Mutations in a minibinder against caspase b-like isoform X2

Target, caspase b-like isoform X2 from Osmeridae (possibly a single domain of the protein): MATFKLLKILEGLELKELKEFQWHLCQGADSFEAIPRGRMERLDRQDTVDLMVRKWPENAKAVTLEILRKMDQNGLAERLVVQSRA

Starting binder, 68 residues: SPFSSSRRAVIIETAVRIAREEIKDNPYLRERLSGVLEDGVEEVLQSDTDEDLKFLLDLIFKIAKRAQ

Co-folded model of the target and the binder:
């Protein structure tokens, strides 16, 4: 999945929620390696997506979905699942 | 509608051409445009909606504007 689809999803986050999403990227999880916090400073939505797609060319969707679910952003998570033509 | 899809493709091509000229000397912005276009053109044409077209155009022009 490339930048456009993910950016449509992240556009649905308010600024505070974008910062929380970025925090999860910096924490990492069992399924994905943390992104250094210094890389996240001053990144807008597109910068964040570009970094994710470059780091995980085939898994950026899965990482996004996991984080959205952790944030209880179930509406955006469902949009992402539907958008991807499952 | 096939007519609507053809028109959207022409609009996108025009916007991309303008943006590429504006950002040709900026590697960061060129990479940023390339990322959006990688799947954005196909997605807009497949969705067959003006909403997705407008979203893509807004992204393209925001990138081009940053070169100014």
């Amino acid at each position: 999945m490339a930048t456009f689809k993910l950016l449509k999803i992240l556009e649905g986050l308010e600024l505070k929620e974008l910062k929380e999403f970025q925090w999860h990227l910096c924490q990492g999880a069992d399924s994905f390696e943390a992104i250094p916090r210094g890389r996240m400073e001053r990144l807008d939505r597109q910068d964040t997506v570009d970094l994710m797609v470059r780091k995980w060319p085939e898994n950026a969707k899965a990482v996004t979905l996991e984080i959205l679910r952790k944030m209880d952003q179930n509406g955006l998570a469902e949009r992402l699942v539907v958008q991807s033509r499952a | 509608s096939p007519f609507s899809s053809s028109r959207r493709a022409v609009i996108i091509e025009t916007a991309v051409r303008i943006a590429r000229e504006e950002i040709k000397d900026n590697p960061y912005l060129r990479e940023r445009l390339s990322g959006v276009l990688e799947d954005g053109v196909e997605e807009v044409l497949q969705s067959d909606t003006d909403e997705d077209l407008k979203f893509l155009l807004d992204l393209i022009f925001k990138i081009a504007k940053r070169a100014q």

The site comprises two stretches of the target. Near the N terminus, Phe4 and Leu7 form a hydrophobic patch bordered by Ala2, Thr3, Lys5, Lys8 and Glu11. A more polar stretch includes Asp44, Gln46, Asp47, Asp50 and Arg54. Every structure described here is modeled, and every outcome is a prediction drawn from the modeled interface, with nothing measured.

In the starting binder, helix 3 covers the hydrophobic patch with Phe55, Leu56 and Leu59. Helix 2 spans both stretches, with Tyr28, Glu31 and Arg32 facing the polar one and Gly35, Asp39, Glu43 and Val44 facing the N-terminal one. Each step mutates the running best, initially the starting binder, and is compared with it.

Step 1 makes Asp52Ser in binder helix 3, which reads as a large loss for predicted binding. Asp52 forms a salt bridge with target Lys8. Serine is shorter and uncharged, and the variant cannot be placed on the target with confidence. Loss of the charge pair is a plausible cause, though there are no reliable new contacts to inspect. Asp52 stays.

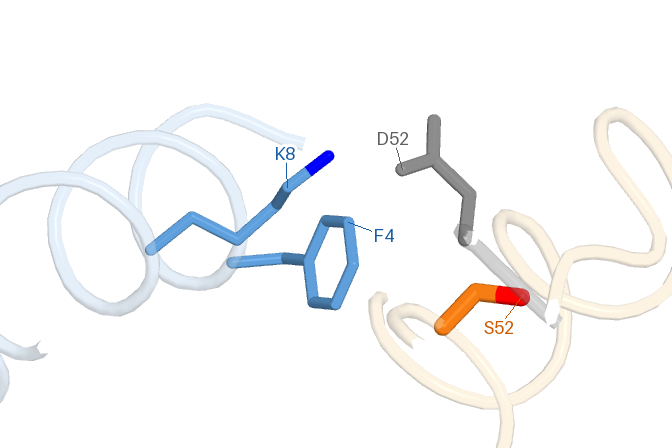
Asp52Ser beside target Phe4 and Lys8, with the old side chain in gray, the new one in orange and target residues in blue. These views use one predicted model apiece and draw its polar contacts as dashes; a bond that most other predictions lack is treated as absent in the text.

Step 2 combines Glu31Tyr in helix 2 with Asp52Tyr, and the variant is predicted to perform worse against the target than the running best. Glu31 pairs with target Arg54, as Asp52 does with Lys8. Both acids become bulky neutral rings, and no dependable binding arrangement emerges. The missing charges may be responsible, but the two effects cannot be separated. Neither mutation is kept.

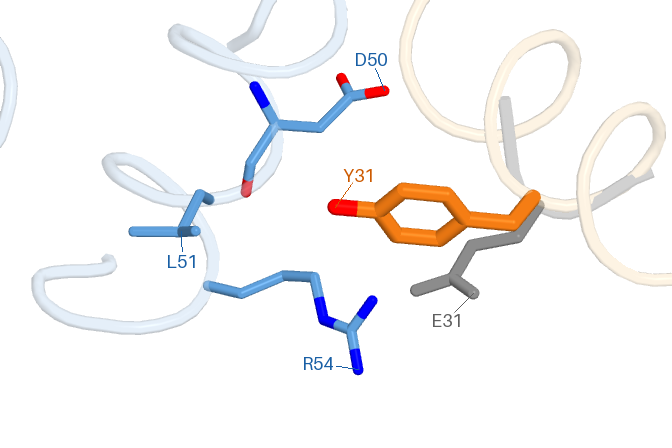
Glu31Tyr, with the variant laid onto the earlier design's pose, near target Asp50, Leu51 and Arg54.

In step 3, Glu43Lys in helix 2 probably impairs binding, and the predicted effect is large. Glu43 rests against target Phe4 and forms a salt bridge with Lys5. The variant's position on the target is uncertain, but reversing the charge would be expected to turn attraction to Lys5 into repulsion. The starting binder remains the running best.

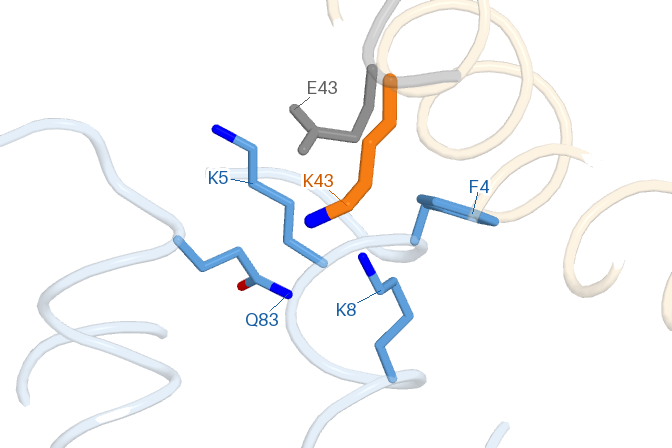
Glu43Lys, with the variant laid onto the earlier design's pose, near target Phe4, Lys5, Lys8 and Gln83.

In step 4, Gly35Leu in helix 2 is predicted to strengthen binding greatly. Gly35 offers only a backbone hydrogen bond to target Thr3, whereas leucine lays a side chain against that residue. Elsewhere, binder Asp52 gains packing against target Phe4 and Lys8. Binder Tyr28 loses its hydrogen bond to target Asp47, Arg32 loses one to Gln46, and Val44 draws back from Phe4. Leucine presumably fills space that glycine leaves empty and may also steady the helix, outweighing those losses. The variant becomes the running best.

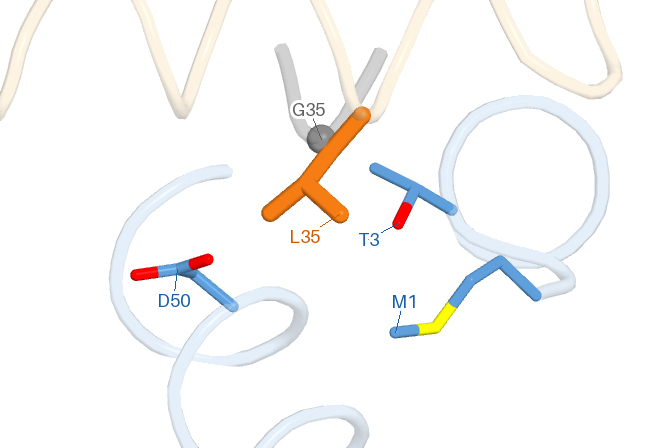
Gly35Leu with target Met1, Thr3 and Asp50.

Given Glu43Trp and Leu56Asn in step 5, binding is expected to be much diminished. Both original residues lie against target Phe4, and Glu43 also touches and pairs with Lys5. The variant finds no well-defined placement. Removing a salt bridge and putting a polar amide against an aromatic ring could each be costly, and this step does not distinguish them. Both mutations are dropped.

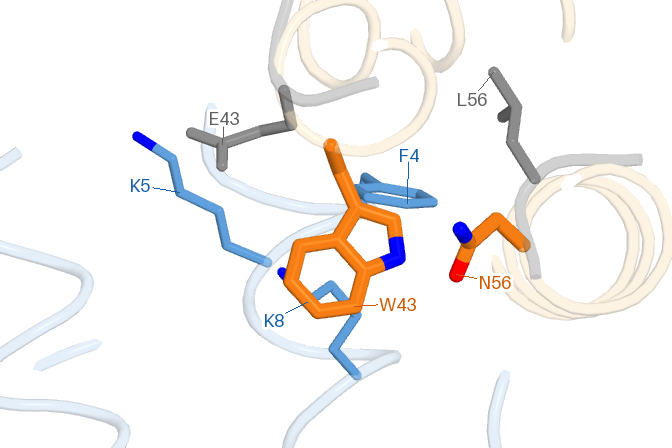
Glu43Trp and Leu56Asn, with the variant laid onto the earlier design's pose, near target Phe4, Lys5 and Lys8.

Step 6, Glu42Ser with Arg66Ser, gives a binder modeled as likely tighter than the running best. Position 42 in helix 2 has no persistent target contact before or after. Arg66 in helix 3 gives up a salt bridge with target Asp47, and serine puts nothing in its place, while binder Tyr28 regains its hydrogen bond to Asp47. This exchange does not clearly explain the gain, and neither mutation can be credited alone. Both are carried forward with Leu35.

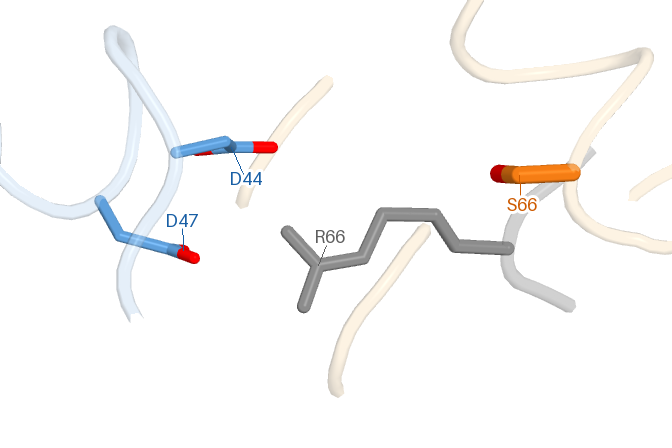
Arg66Ser with target Asp44 and Asp47.

Step 7 makes Glu43Trp alone, which amounts to a loss for predicted binding. Tryptophan still lies against target Phe4 and Lys5 and also reaches Gln83, but the salt bridge with Lys5 is gone. Binder Asp39 gains contact with target Lys5, while Tyr28 loses its bond to Asp47 and Asp52 its packing on Phe4. The added surface apparently does not repay the lost charge pair, and Glu43 is retained.

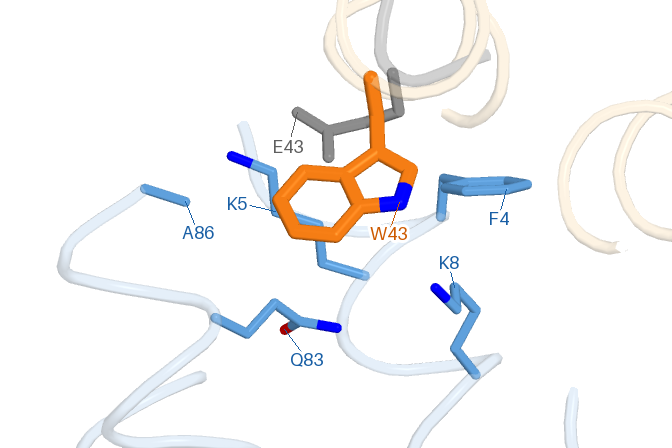
Glu43Trp with target Phe4, Lys5, Lys8, Gln83 and Ala86.

Step 8 pairs Leu35Met with Val44Leu, both in helix 2, and the variant is computed to perform far worse than the running best. Leu35 at this point sits against target Thr3 and Asp50, while Val44 only grazes Phe4. Both substitutions preserve hydrophobic character, yet the complex can no longer be modeled reliably. Side-chain shape may matter at either position, but the contacts do not settle the cause. The pair is discarded.

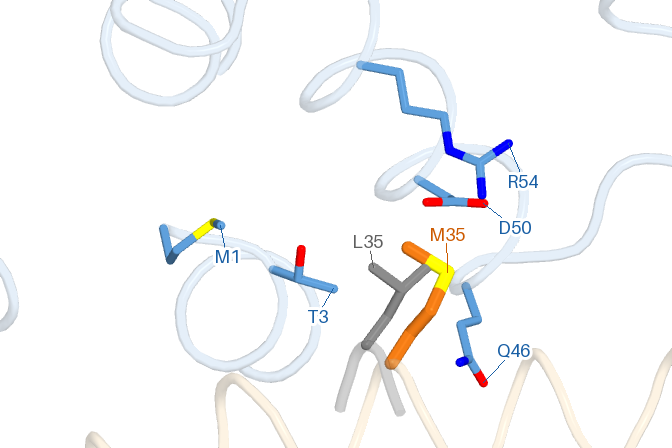
Leu35Met with target Met1, Thr3, Gln46, Asp50 and Arg54.

In step 9, Asp39Gly with Leu59Tyr probably impairs binding severely, according to the prediction. Asp39 nestles against target Met1, Ala2 and Phe4 and hydrogen bonds to the backbone of Phe4 and Lys5; glycine merely brushes Met1 and Phe4. Tyr59 keeps leucine's contact with target Leu7 and leaves Phe4, instead touching Gln46 and Glu11 and hydrogen bonding to the latter. Binder Leu35 also loses contact with target Thr3. An aspartate is well suited to the free backbone NH groups at the start of a helix, so its removal is a plausible cause, although tyrosine may contribute. Neither mutation is kept.

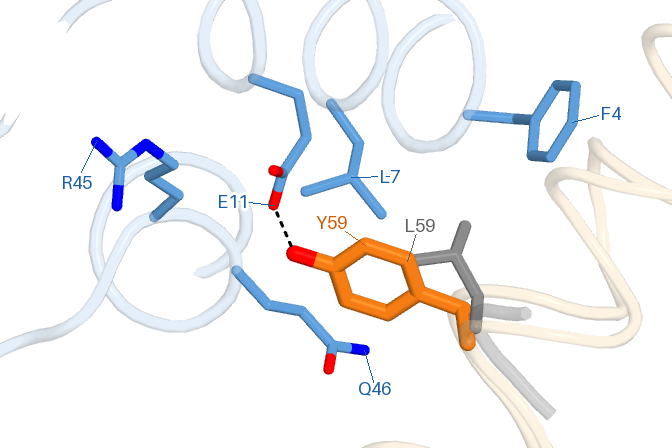
Leu59Tyr with target Phe4, Leu7, Glu11, Arg45 and Gln46.

In step 10, Arg32Glu and Glu43Gln together are predicted to weaken binding greatly. Arg32 forms salt bridges with target Asp44 and Asp47 and engages Gln46 through packing and a backbone hydrogen bond. Glutamate instead brings negative charge close to Asp47 and Asp50. Gln43 preserves packing on target Phe4 and Lys5 but not the salt bridge. Binder Tyr28 shifts its hydrogen bond from target Asp47 to Asp50, and both it and Glu31 gain packing on Arg54. Poorer charge matching at both stretches probably outweighs these contacts, and the running best is unchanged.

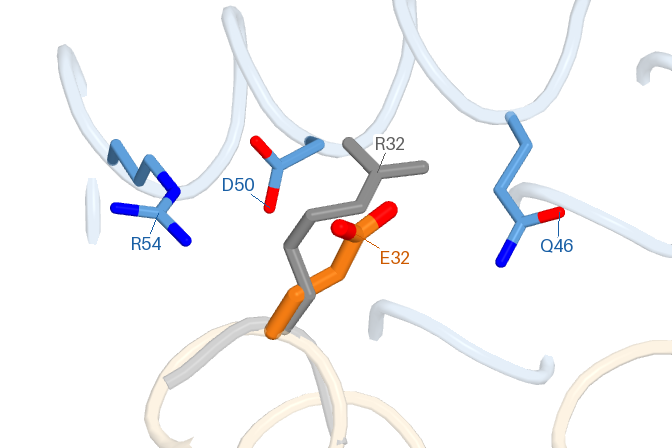
Arg32Glu, with the old binder laid onto the new pose, near target Gln46, Asp50 and Arg54.

Given Glu38Asp and Asp58Lys in step 11, binding is expected to improve. In helix 2, the shorter Asp38 keeps glutamate's packing on target Met1 and adds a hydrogen bond to its backbone, while neighboring Asp39 gains one to the backbone of Thr3. In helix 3, Asp58 has no lasting target contact, whereas lysine forms a salt bridge with Glu11. Either change could account for the gain, since each adds a polar interaction at the margin of the hydrophobic patch. Both join the running best.

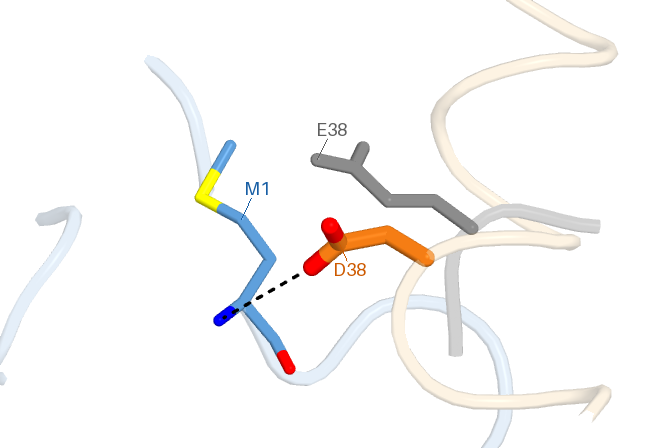
Glu38Asp with target Met1.

Step 12 makes Gly40Phe and Phe55Tyr, which register as a large loss for predicted binding. Gly40 in helix 2 scarcely reaches target Phe4, while Phe55 lies across Phe4, Leu7, Lys8 and Glu11. No trustworthy complex is obtained. A ring at position 40 may crowd the binder's helices, or the added hydroxyl at 55 may be hard to bury, but both ideas are conjecture. The mutations are set aside.

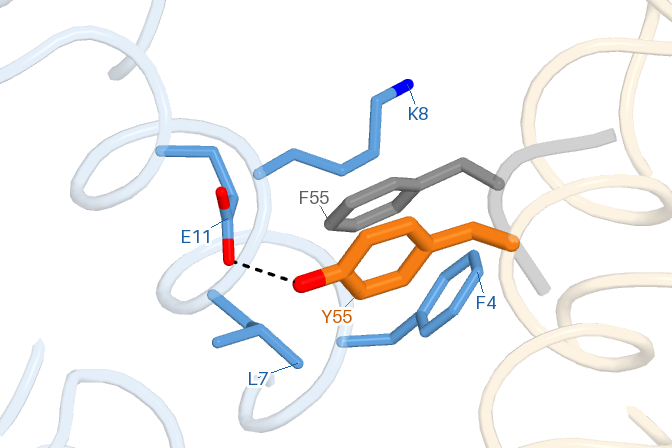
Phe55Tyr with target Phe4, Leu7, Lys8 and Glu11.

Step 13 combines Arg32Leu and Leu35Val, and the modeled variant performs far worse than the running best. Leucine cannot reproduce the salt bridges of Arg32 with target Asp44 and Asp47 or its side-chain hydrogen bonding to Gln46. Valine is shorter and less favorable in a helix than Leu35, and may fall short of target Thr3 and Asp50. The variant's placement is unresolved, so these remain inferences from the old contacts. Arg32 and Leu35 stay.

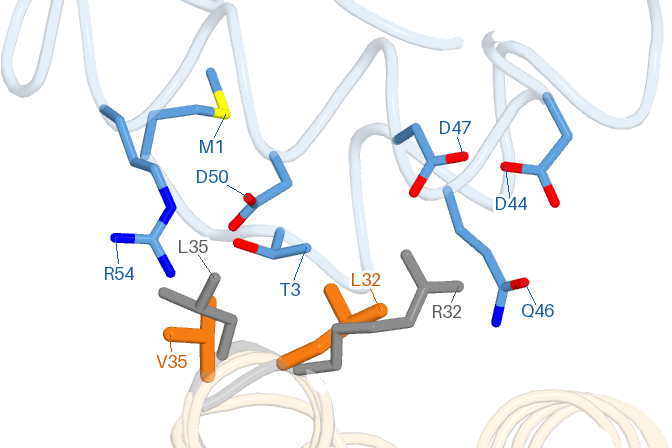
Arg32Leu and Leu35Val with target Met1, Thr3, Asp44, Gln46, Asp47, Asp50 and Arg54.

In step 14, the prediction is that Leu35Tyr probably impairs binding. Tyrosine still touches target Thr3 but trades Asp50 for Met1 and Arg54. Binder Arg32 loses its salt bridge with target Asp44 and its backbone hydrogen bond with Gln46, and Tyr28 loses its bond to Asp47, although binder Lys62 now pairs with Asp44. The larger ring seems to unsettle the neighboring polar network, and leucine is retained.

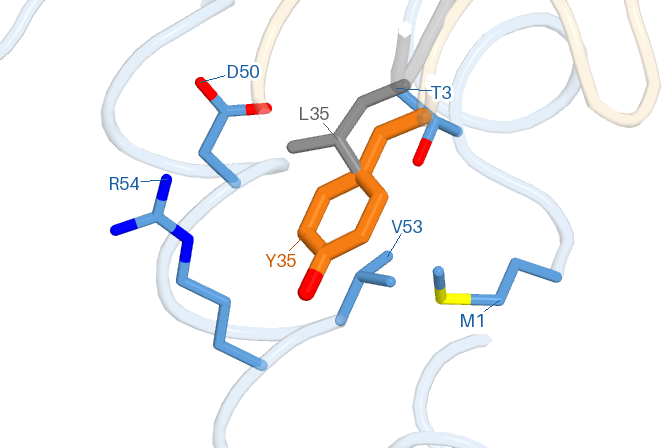
Leu35Tyr with target Met1, Thr3, Asp50, Val53 and Arg54.

In step 15, Asp52Gly with Lys62Asn, both in helix 3, is predicted to weaken binding sharply. Asp52 packs against target Phe4 and Lys8 and pairs with the lysine, whereas glycine retains only a glancing contact with Phe4. Lys62 is marginally in touch with target Asp44, and asparagine has no stable partner. New packing of binder Leu35 on target Met1 and of Val44 on Phe4 does not compensate. Step 1 makes position 52 the likelier cause, without excluding position 62. Both mutations are dropped.

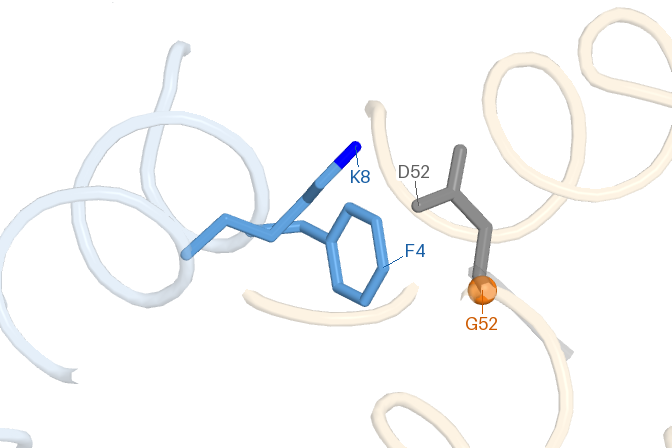
Asp52Gly with target Phe4 and Lys8.

Given Asp39Asn and Lys62Tyr in step 16, binding is expected to be greatly diminished. Asparagine is close to aspartate in size, yet it loses the hydrogen bonds to the backbone of target Thr3, Phe4 and Lys5 and packs only against Ala2. Binder Asp38 also loses its bond to target Met1, and Asp52 its packing on Lys8. Tyr62, like lysine, only skims target Asp44. Together with step 9, this suggests that position 39 needs a carboxylate, though neither step isolates it. The running best stands.

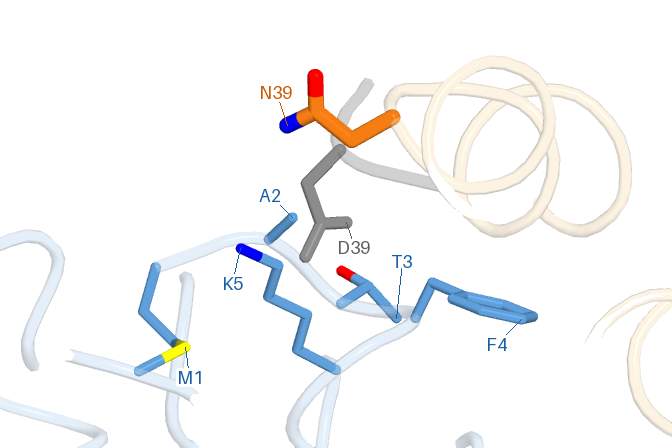
Asp39Asn with target Met1, Ala2, Thr3, Phe4 and Lys5.

Step 17, Leu59Thr, gives a binder modeled as likely on par with the running best. The smaller threonine keeps contact with target Leu7 but not Phe4. Binder Val36 now packs against Phe4 and Ile63 against target Gln46, while Arg32 loses its hydrogen bonds to Gln46. The gains and losses appear to cancel, and Leu59 is retained.

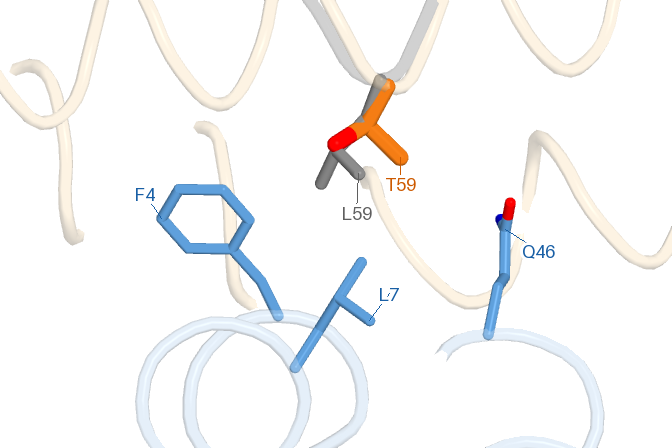
Leu59Thr with target Phe4, Leu7 and Gln46.

The best design overall is that of step 11, carrying Gly35Leu, Glu38Asp, Glu42Ser, Asp58Lys and Arg66Ser. It is predicted to bind far better than the starting binder, and its interface is modeled with confidence.

Final binder: SPFSSSRRAVIIETAVRIAREEIKDNPYLRERLSLVLDDGVSEVLQSDTDEDLKFLLKLIFKIAKSAQ

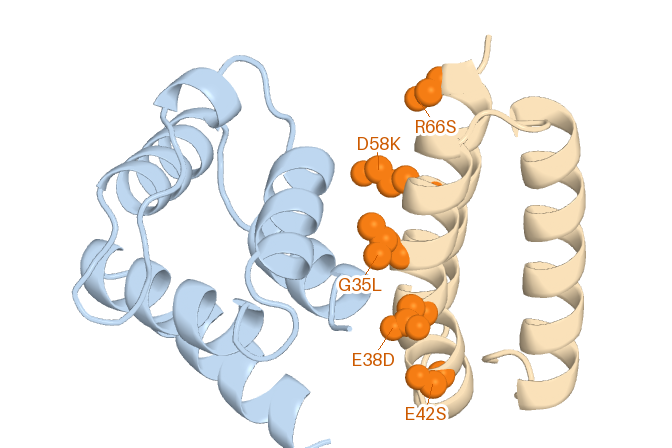
The whole final complex, with the target in pale blue, the binder in pale orange and side chains that differ from the start as orange spheres.

The predictions favor a binder that covers target Phe4 and Leu7 with hydrophobic side chains, here Phe55, Leu56 and Leu59, and surrounds them with complementary charges. Binder Glu43 and Asp52 meet target Lys5 and Lys8, and single mutations support keeping both acids. Paired mutations point, less directly, to Arg32 against target Asp44, Gln46 and Asp47, to Asp38 and Asp39 against the target's N-terminal backbone, and to Lys58 against Glu11. At binder position 35, leucine against target Thr3 and Asp50 is favored over both glycine and tyrosine.

The predictions disfavor neutralizing or reversing the charges at binder positions 32, 39, 43 and 52, even where the replacement keeps its packing. Position 59 tolerates threonine, whereas more polar residues at 55 and 56 appear only in unfavorable double mutants and warrant caution. Extra contacts alone are a poor guide: Tyr35 and Trp43 each reach more of the target, yet both come with lost polar interactions and weaker predicted binding.